# Nanobody edits against the Microvirga lotononidis receiver domain

## The starting design and how it sits

The target is a response regulator receiver domain protein from Microvirga lotononidis; the sequence used here may be one domain of it. The binder is a nanobody of 118 residues. Every structure and every outcome below is a computational prediction, and none comes from a binding assay. Residues are numbered sequentially along each chain, not by an antibody scheme.

Target sequence: MGSSLPCNVLIVEDEVMISMLIHDMLHEQGCGIVGPVTSLDQALLLATQSAIDVALLDINVGGSSIYPVADMLRSRNIPFVFYSGHDSNILPSRFQDTLMLRKPFSRQDLVAKLDEALGVER

Starting design: QVQLVQSGGGLVQAGGSLRLSCAASVRNFRIFRRGWYRQAPGKQRELVADITGNGNANYADSGKGRFTISRDNAKNTVYLQMNRLKPEDTAVYYCHARSLDRGLPDAWGQGTQVTVSS

This is the structural model for those sequences.
Amino acid sequence: MGSSLPCNVLIVEDEVMISMLIHDMLHEQGCGIVGPVTSLDQALLLATQSAIDVALLDINVGGSSIYPVADMLRSRNIPFVFYSGHDSNILPSRFQDTLMLRKPFSRQDLVAKLDEALGVER
Amino acid sequence: QVQLVQSGGGLVQAGGSLRLSCAASVRNFRIFRRGWYRQAPGKQRELVADITGNGNANYADSGKGRFTISRDNAKNTVYLQMNRLKPEDTAVYYCHARSLDRGLPDAWGQGTQVTVSS
């Protein structure tokens, strides 16, 4: 039995307006949304338990670093993209090569970055 | 639409090996996950292995340690190498692709019979 399951995207973003914009962009692409969540604790819970194909992670959520969530996703072989509003991105060495999405971004930018993270074939 | 064409399969003695191939012949569609499923008579179709475009592979317990999924991006082809085959591996094997494109169903190959004799 074939299923038309969407690509499930975890969104971790604590600014409501930005979170809603990302949600709308991904919904228009036909993605399933896990979250959005605004706290590290809820993000970690979802990263541990939910079916996720790719994650979009704000580097700083609620004043806390996202890195424990990224570590959990990596342990599950789930790709992720960090996103950031400014160019001061001092990352731990284990994340130096992680894909990054810079604010501001278009729908095209978001889709291209998620495609890169997933290794999408064309 | 994504079209998946399988090759490989057939009859093999227990302990033997087979390699299944699955070429995708579609352009302008965004495939993010390829995989192999199998269905034995009287059983539901079950996952054997899948792989993302960036090479992250996952395996069902039944084939872990014996089966390897791999991809050749230049040929748009995914392979399932099956070693140390057992009679219980006998099934029809289907390759599978999931698309990011809105509203498209999962794509399936035509199926290939693998029969492992004791």

The modelled nanobody sits where target loops meet the ends of helices. In CDR1, binder Phe32 lies against target Cys7, Asp53 and Leu118, while binder Arg30, Arg33 and Arg34 form salt bridges with target Asp115, Asp53 and Glu121. Binder Ile31 shares a backbone-to-backbone hydrogen bond with Glu121, and framework Arg71 also pairs with that acid.

In CDR2, binder Gly53 bonds backbone to backbone with target Leu118, and the Asn54 side chain reaches the backbone of Ala117. In CDR3, binder Leu100 rests on Cys7, Leu118 and Val120, and Arg98 pairs with Asp53 while also bonding to the backbone of Pro6. This design is the first parent.

## Trial 1: G53H/L100F

Of the two, the parent and the G53H/L100F variant, the better predicted binder is the parent, by a wide margin. In the parent, Gly53 in CDR2 makes its backbone bond with target Leu118, and Leu100 in CDR3 covers Cys7, Leu118 and Val120. The model finds no reliable placement for the variant, so its new contacts cannot be read. Both new side chains are larger than the old ones, and crowding is a possible reason, but the pair cannot be separated here. The parent stays.

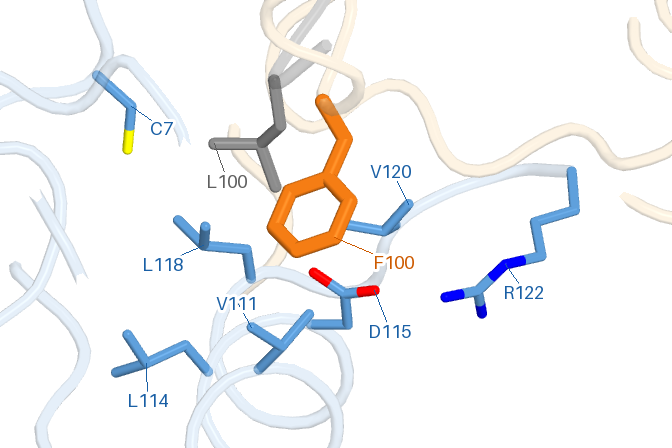
L100F, laid onto the parent's modelled placement, with the old side chain in gray, the new one in orange and target residues including Cys7, Asp115, Leu118 and Val120 in blue. Here and below, any dashes link polar atoms that lie close in one sampled model; the text follows the consensus of the predictions, so the two can differ.

## Trial 2: G53Y

The predicted effect of G53Y on binding is negative. This substitution stands alone, so the result belongs to position 53. Glycine has no side chain, and in the parent it contributes a backbone hydrogen bond with target Leu118, at the end of a helix. With tyrosine the model no longer places the binder dependably. The likely reason is size: a large ring now has to fit where there was almost nothing. The parent stays.

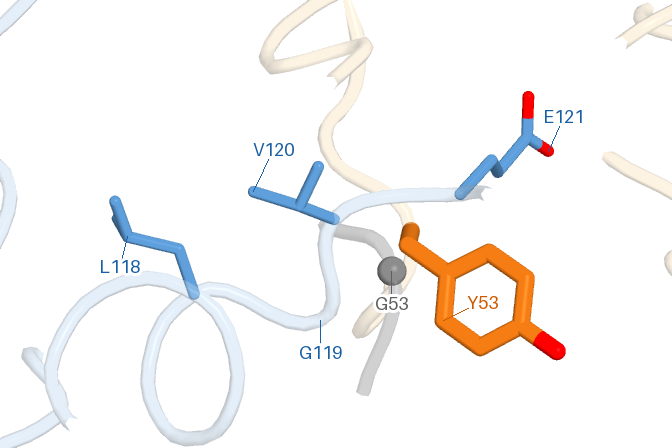
G53Y, with target residues Leu118, Gly119, Val120 and Glu121.

## Trial 3: R102K/L104N

Checked R102K/L104N in silico; it looks like a binder upgrade. Both positions are in CDR3. Parent Arg102 bonds to the backbone of target His27 and lies on Gly30; Lys102 gives up that bond and rests on Gln29 and Gly30 instead. Leu104 uses its backbone to bond with target Ser4, and Asn104 holds no steady contact. The count of interactions falls, so the contacts do not explain the predicted gain, and neither substitution can claim it alone. The variant becomes the new parent, carrying Lys102 and Asn104.

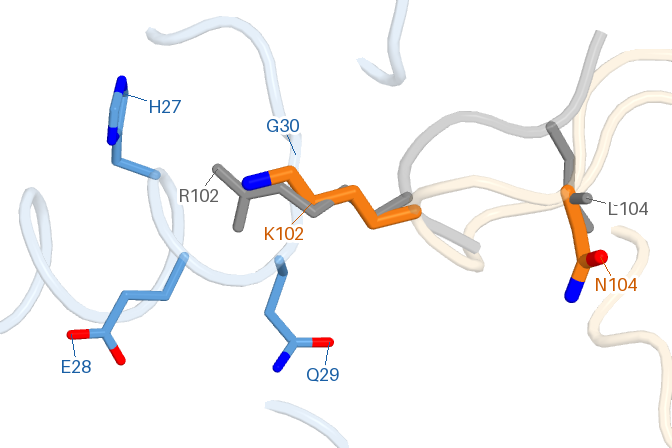
R102K and L104N, with target residues His27, Glu28, Gln29 and Gly30.

## Trial 4: R34V

Introducing R34V into the binder sharply lowers its predicted affinity for the target. Arg34, in CDR1, lies along target Glu121 in a loop and forms a salt bridge with it. Valine is shorter and uncharged, so it cannot replace that pairing. The variant has no trustworthy placement, which leaves its actual contacts unknown, but losing a positive charge opposite an acid is a reasonable inference for the drop. The parent stays.

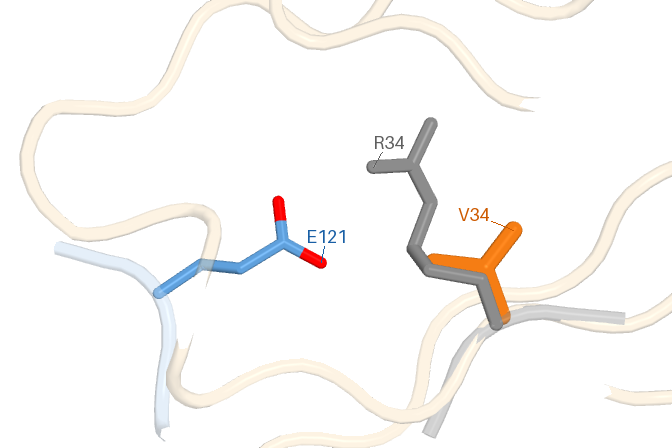
R34V, laid onto the parent's modelled placement, with target residue Glu121.

## Trial 5: R34F/H96Q

R34F/H96Q is predicted to weaken binding to the target, and strongly. Position 34 again faces target Glu121, this time with a phenylalanine in place of the arginine. His96, in CDR3, has no steady target contact in the parent. The variant's placement is unresolved. Phenylalanine has more bulk than valine but likewise no charge, so the missing salt bridge could account for both results at position 34, though H96Q may contribute here. The parent stays.

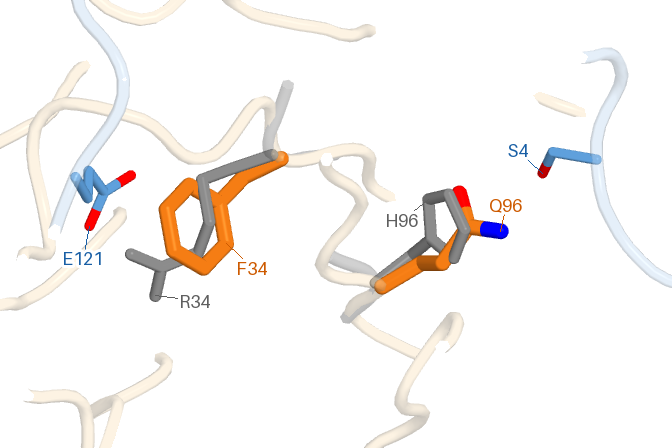
R34F and H96Q, laid onto the parent's modelled placement, with target residues Ser4 and Glu121.

## Trial 6: F32V/N54I

In this binder, F32V/N54I is predicted to reduce binding. Parent Phe32 fills a patch formed by target Cys7, Asp53 and Leu118; Val32 only grazes Leu118 and Val120. In CDR2, Asn54 loses its side-chain hydrogen bond to the backbone of Ala117, and Ile54 leans on Pro79 and Leu118 instead. Binder Leu100, itself unchanged, also loses its contact with Leu118. Valine offers less surface than phenylalanine, and isoleucine cannot hydrogen-bond through its side chain; either loss may matter, and the trial does not divide them. The parent stays.

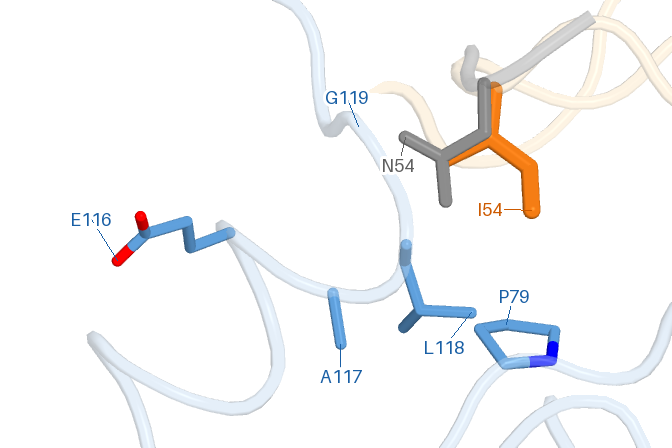
N54I, with target residues Pro79, Glu116, Ala117, Leu118 and Gly119.

## Trial 7: T52S

Of the two, the parent and the T52S variant, the better predicted binder is the variant. The substitution, in CDR2, removes a single methyl group and keeps the hydroxyl. Thr52 has only a glancing contact with target Leu118, and Ser52 has no steady one. Elsewhere, binder Arg33 drops its salt bridge with Asp53. Nothing in these contacts explains the improvement; if anything, they point the other way. The change comes alone, so the predicted gain is its own. The variant becomes the new parent, now with Ser52.

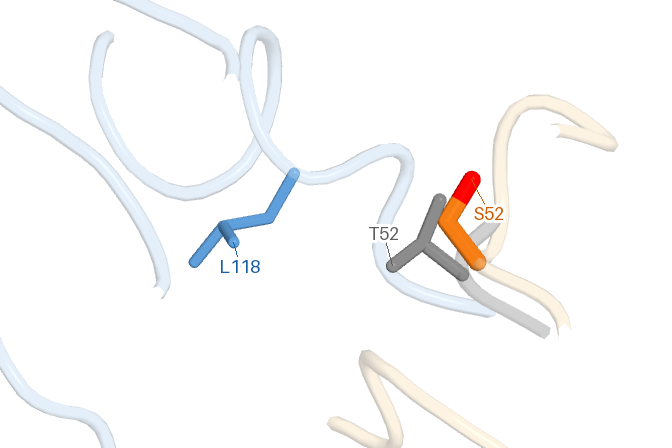
T52S, with target residue Leu118.

## Trial 8: R30Y

The predicted effect of R30Y on binding is strongly negative. Arg30, in CDR1, pairs with target Asp115 on a helix and rests on Val120, although it also sits near the like-charged Arg122. Tyrosine would ease that repulsion, but it carries no positive charge to offer Asp115. The model does not settle on a placement for the variant. The likeliest reading is that the lost salt bridge costs more than the relief from Arg122 returns. The parent stays.

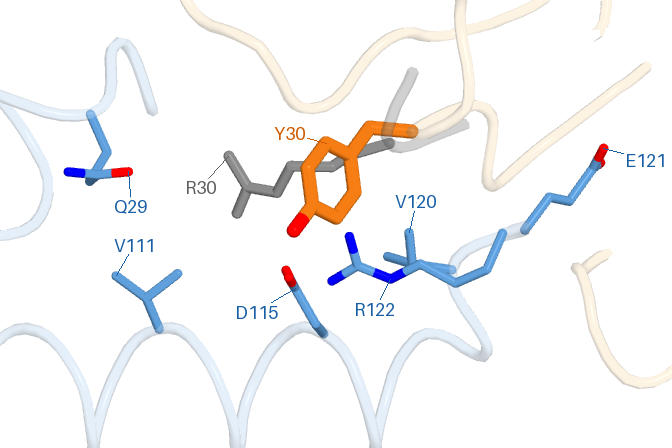
R30Y, laid onto the parent's modelled placement, with target residues including Asp115, Val120, Glu121 and Arg122.

## Trial 9: R98K

Checked R98K in silico; it looks like a severe binder downgrade. Arg98, in CDR3, does two jobs in the parent: its side chain bonds to the backbone of target Pro6 and forms a salt bridge with Asp53. Lys98 keeps the positive charge but shifts to the backbone of Leu5, and the pairing with Asp53 disappears. Binder Arg34 gains some contact with Glu121, which does not rescue the prediction. Charge alone seems insufficient here; arginine's larger head group can serve several partners at once, and lysine's single amine is more limited. The parent stays.

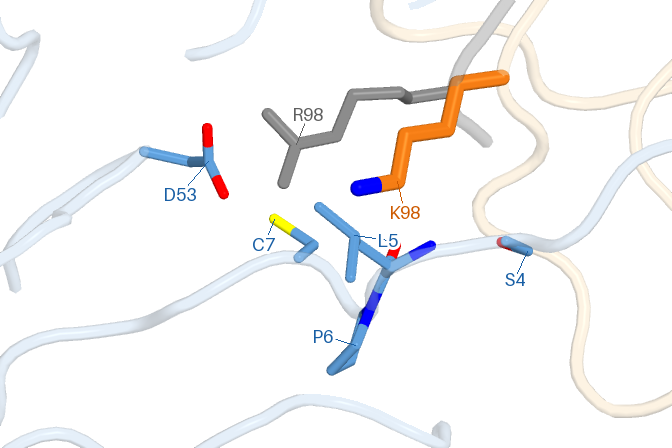
R98K, with target residues Ser4, Leu5, Pro6, Cys7 and Asp53.

## Trial 10: G53F/P105V

Introducing G53F/P105V into the binder greatly lowers its predicted affinity for the target. In the current parent, Gly53 lightly touches target Leu118 and Gly119, while Pro105 in CDR3 rests on Leu5. Neither replacement can be placed with confidence. Phenylalanine puts a bulky ring at position 53, much as tyrosine does in G53Y, so crowding is again a plausible reason. P105V changes at the same time, and its share is unknown. The parent stays.

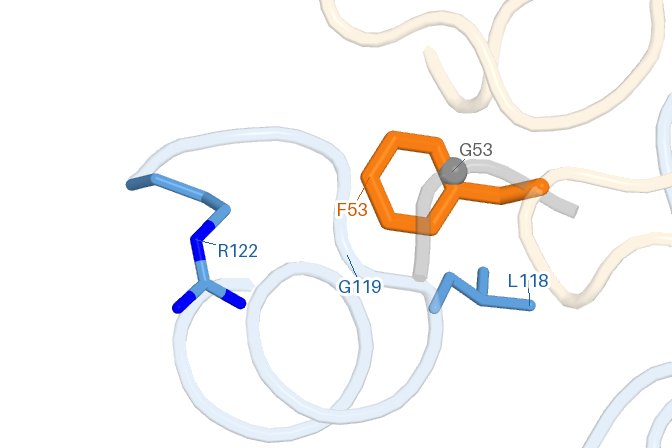
G53F, with target residues Leu118, Gly119 and Arg122.

## Trial 11: N54W

N54W is predicted to weaken binding to the target by a large amount. In the parent, the Asn54 side chain hydrogen-bonds to the backbone of target Ala117, near the end of a helix. Tryptophan is far larger, and the model gives no dependable position for it. Its ring can still form a hydrogen bond, so lost polarity is not the whole story; excess size is the simpler inference. Because the substitution is tested alone, the loss belongs to position 54. The parent stays.

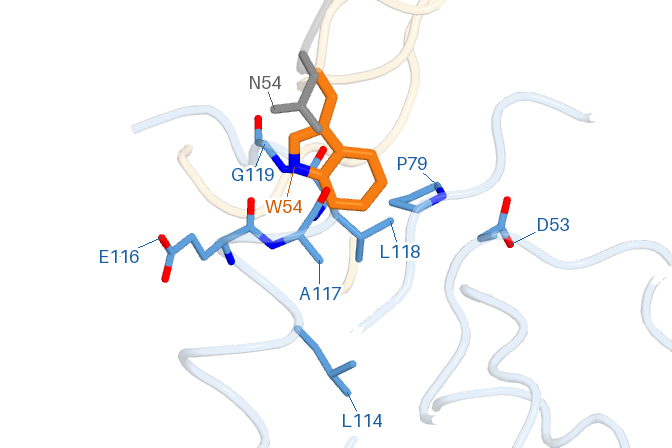
N54W, laid onto the parent's modelled placement, with target residues including Pro79, Glu116, Ala117, Leu118 and Gly119.

## Trial 12: F32N/K102N

In this binder, F32N/K102N is predicted to reduce binding severely. Phe32 covers target Cys7, Asp53 and Leu118, whereas Asn32 makes only slight contact with Asp53, Leu118 and Gly119. Lys102 loses its bond to the backbone of Glu28 and its contact with Gln29; Asn102 just reaches Gly30. Binder Leu100 also comes away from Leu118. New contacts from binder Gly53 and Asn54 to Gly119 do not make up for this. A small polar side chain is a poor stand-in for an aromatic ring, which may explain part of the loss, with K102N a possible contributor. The parent stays.

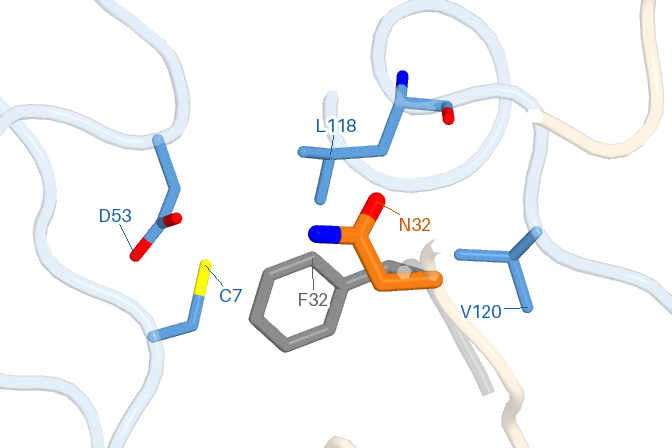
F32N, with target residues Cys7, Asp53, Leu118 and Val120.

## Trial 13: L100R/D106S

Of the two, the parent and the L100R/D106S variant, the better predicted binder is the variant. Arg100 keeps Leu100's contact with target Cys7 and Leu118 and adds a salt bridge with Asp115. Asp106 gives up its bonds to Ser4 and the backbone of Leu5, while Ser106 bonds to the backbone of Ser3. Binder Phe32 also reaches Val120, and Gly53 forms a backbone-to-backbone bond with Gly119. A positive charge facing Asp115 is a sensible reason for the gain, though the two substitutions are not separated. The variant becomes the new parent, with Arg100 and Ser106.

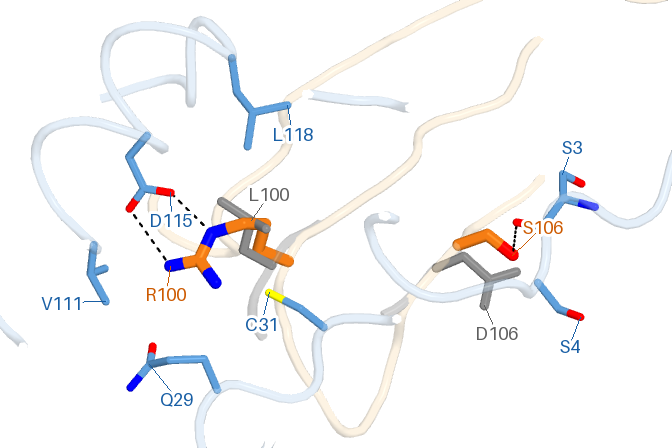
L100R and D106S, with target residues including Ser3, Ser4, Asp115 and Leu118.

## Trial 14: R100P

The predicted effect of R100P on binding is strongly negative. Arg100 lies on target Cys7 and Leu118 and pairs with Asp115. Proline is short, uncharged and rigid, so it cannot supply the salt bridge. The variant's placement is uncertain, and its contacts go unread. This single substitution shows that the current parent is predicted to depend on what sits at position 100, and the missing charge is the likely reason. The parent stays.

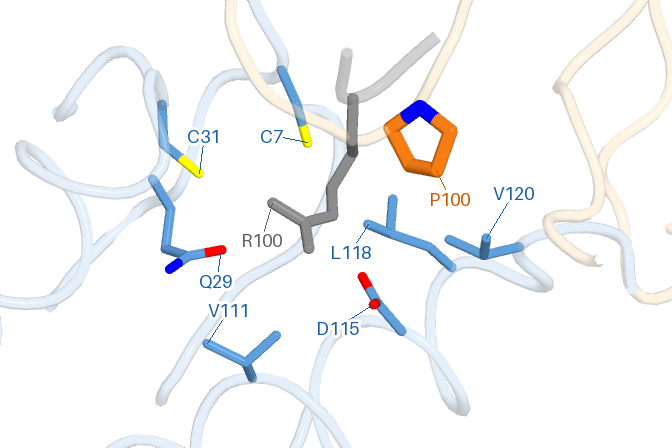
R100P, laid onto the parent's modelled placement, with target residues including Cys7, Asp115, Leu118 and Val120.

## Trial 15: N54H/R100S

Checked N54H/R100S in silico; it looks like a major binder downgrade. His54 does well on paper: its side chain bonds to the backbone of target Glu116, Ala117 and Gly119, where Asn54 bonds only to that of Glu116, and both rest on Gly119. Ser100, however, merely brushes Pro6, losing Cys7, Leu118 and the Asp115 salt bridge. Binder Arg33 regains its pairing with Asp53, while Gly53 loses its bond with Gly119. The short, neutral serine is the more likely cause, but N54H cannot be cleared. The parent stays.

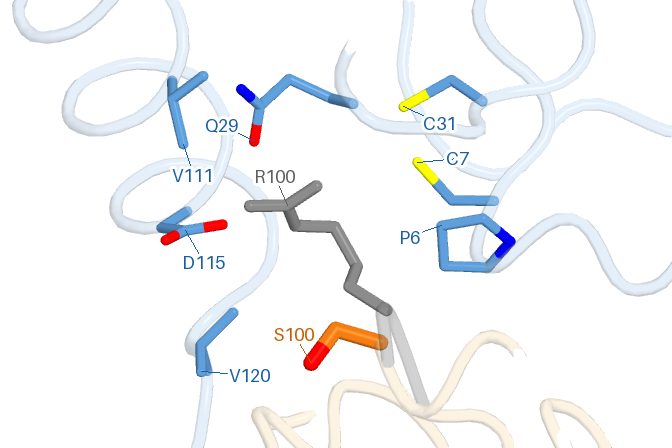
R100S, with target residues including Pro6, Cys7, Asp115 and Val120.

## Trial 16: G53I/H96W

Introducing G53I/H96W into the binder markedly lowers its predicted affinity for the target. Parent Gly53 holds a backbone-to-backbone bond with target Gly119, and His96 now rests on Ser3. The variant has no settled placement. Isoleucine is not aromatic, yet the outcome resembles those of the other replacements at position 53, which fits a problem of bulk rather than of ring chemistry. Tryptophan at position 96 is also much larger than histidine and may share the blame. The parent stays.

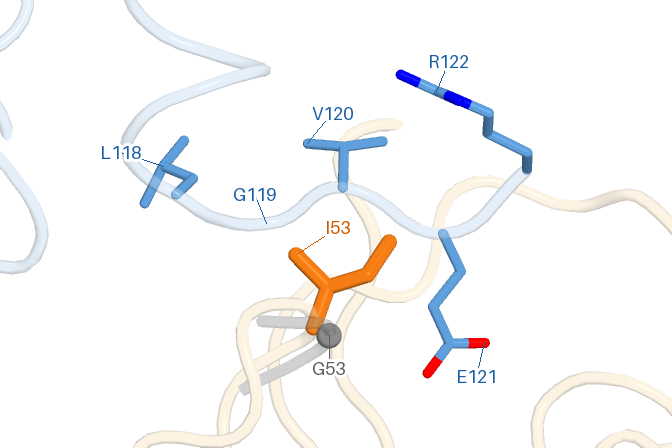
G53I, laid onto the parent's modelled placement, with target residues Leu118, Gly119, Val120, Glu121 and Arg122.

## Trial 17: I31Y/N56T

I31Y/N56T is predicted to weaken binding to the target substantially. Ile31, in CDR1, shares a backbone-to-backbone bond with target Glu121 and also lies against it; Asn56, in CDR2, has only a faint contact with Asn77. The variant cannot be placed reliably. Tyrosine is bulkier than isoleucine and may disturb the close fit beside Glu121, but this is tentative, since both positions change together. The parent stays.

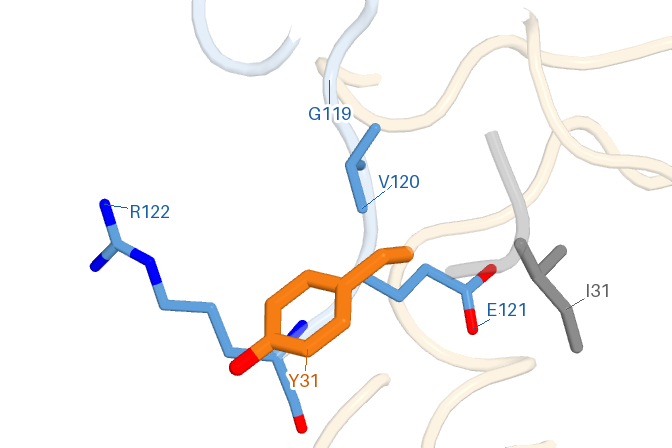
I31Y, laid onto the parent's modelled placement, with target residues Gly119, Val120, Glu121 and Arg122.

## Trial 18: R100G/P105L

In this binder, R100G/P105L is predicted to reduce binding severely. Glycine removes the whole side chain that covers target Cys7 and Leu118 and pairs with Asp115. Pro105 has only light contact with Ser3, Ser4 and Leu5, and its replacement by leucine is harder to interpret. No dependable placement emerges. As with proline and serine at position 100, the charge opposite Asp115 is gone, which is the likeliest reason, though P105L may add to the loss. The parent stays.

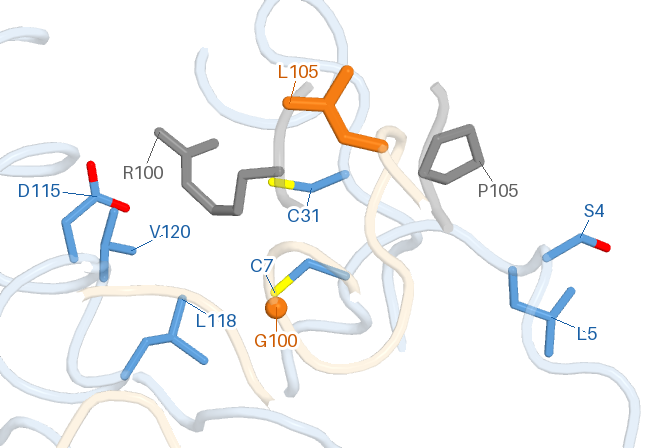
R100G and P105L, laid onto the parent's modelled placement, with target residues including Ser4, Leu5, Cys7, Asp115 and Leu118.

## Trial 19: R27K/F32Y

Of the two, the parent and the R27K/F32Y variant, the better predicted binder is clearly the parent. Phe32 sits among target Cys7, Asp53, Leu118 and Val120; Arg27, also in CDR1, only skims Arg122. Tyrosine keeps the aromatic ring and adds a hydroxyl, yet the model loses its confident placement. That extra polar group may fit badly in the patch, but R27K changes too, and the contacts cannot decide between them. The parent stays.

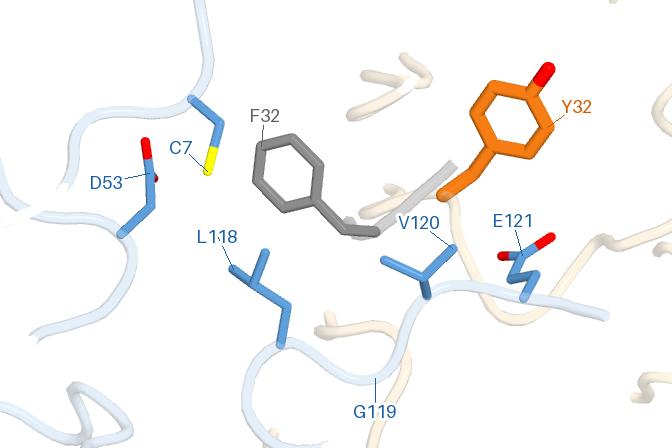
F32Y, laid onto the parent's modelled placement, with target residues including Cys7, Asp53, Leu118 and Val120.

## The final design and what this target wants

The overall best is the parent that emerges from L100R/D106S. It differs from the start by T52S, L100R, R102K, L104N and D106S, and is predicted to bind far better.

Final design: QVQLVQSGGGLVQAGGSLRLSCAASVRNFRIFRRGWYRQAPGKQRELVADISGNGNANYADSGKGRFTISRDNAKNTVYLQMNRLKPEDTAVYYCHARSRDKGNPSAWGQGTQVTVSS

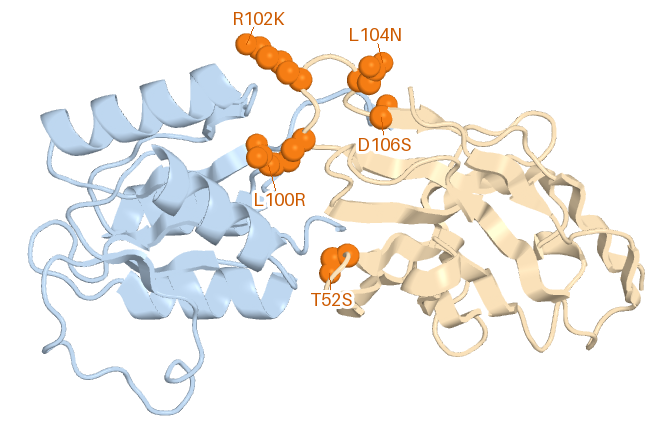
The whole final complex, with the target in pale blue, the binder in pale orange and the side chains that differ from the start as orange spheres.

The predictions favor positive charge opposite the target's acids. Arginine at position 34 faces Glu121, and neither valine nor phenylalanine replaces it. Arginine at position 98 serves both Asp53 and the backbone of Pro6, and lysine falls short despite its charge. Arginine at position 100 meets Asp115 while covering Cys7 and Leu118; proline, serine and glycine all fare far worse there, though only proline is tested alone. Arg30 also matters when tested, before Arg100 arrives, but it is not among the final design's confident contacts.

Between these charges, position 32 favors phenylalanine against Cys7, Asp53, Leu118 and Val120. Valine, asparagine and tyrosine all lose, each alongside another substitution, so the case is consistent but not isolated.

CDR2 favors a close, compact approach. Position 53 is best left as glycine: tyrosine loses alone, and histidine, phenylalanine and isoleucine lose in pairs. Position 54 favors asparagine, small and able to bond to the backbone near the helix end. Tryptophan is clearly unfavorable there, while isoleucine and histidine remain confounded by their partners.

Some lessons stay open. T52S helps without a visible reason, and R102K/L104N helps as a pair despite fewer contacts, so counting interactions is an unreliable guide. The predictions favor avoiding bulk at position 53, neutral replacements for the key arginines, and any trade of Phe32 for a smaller or more polar side chain.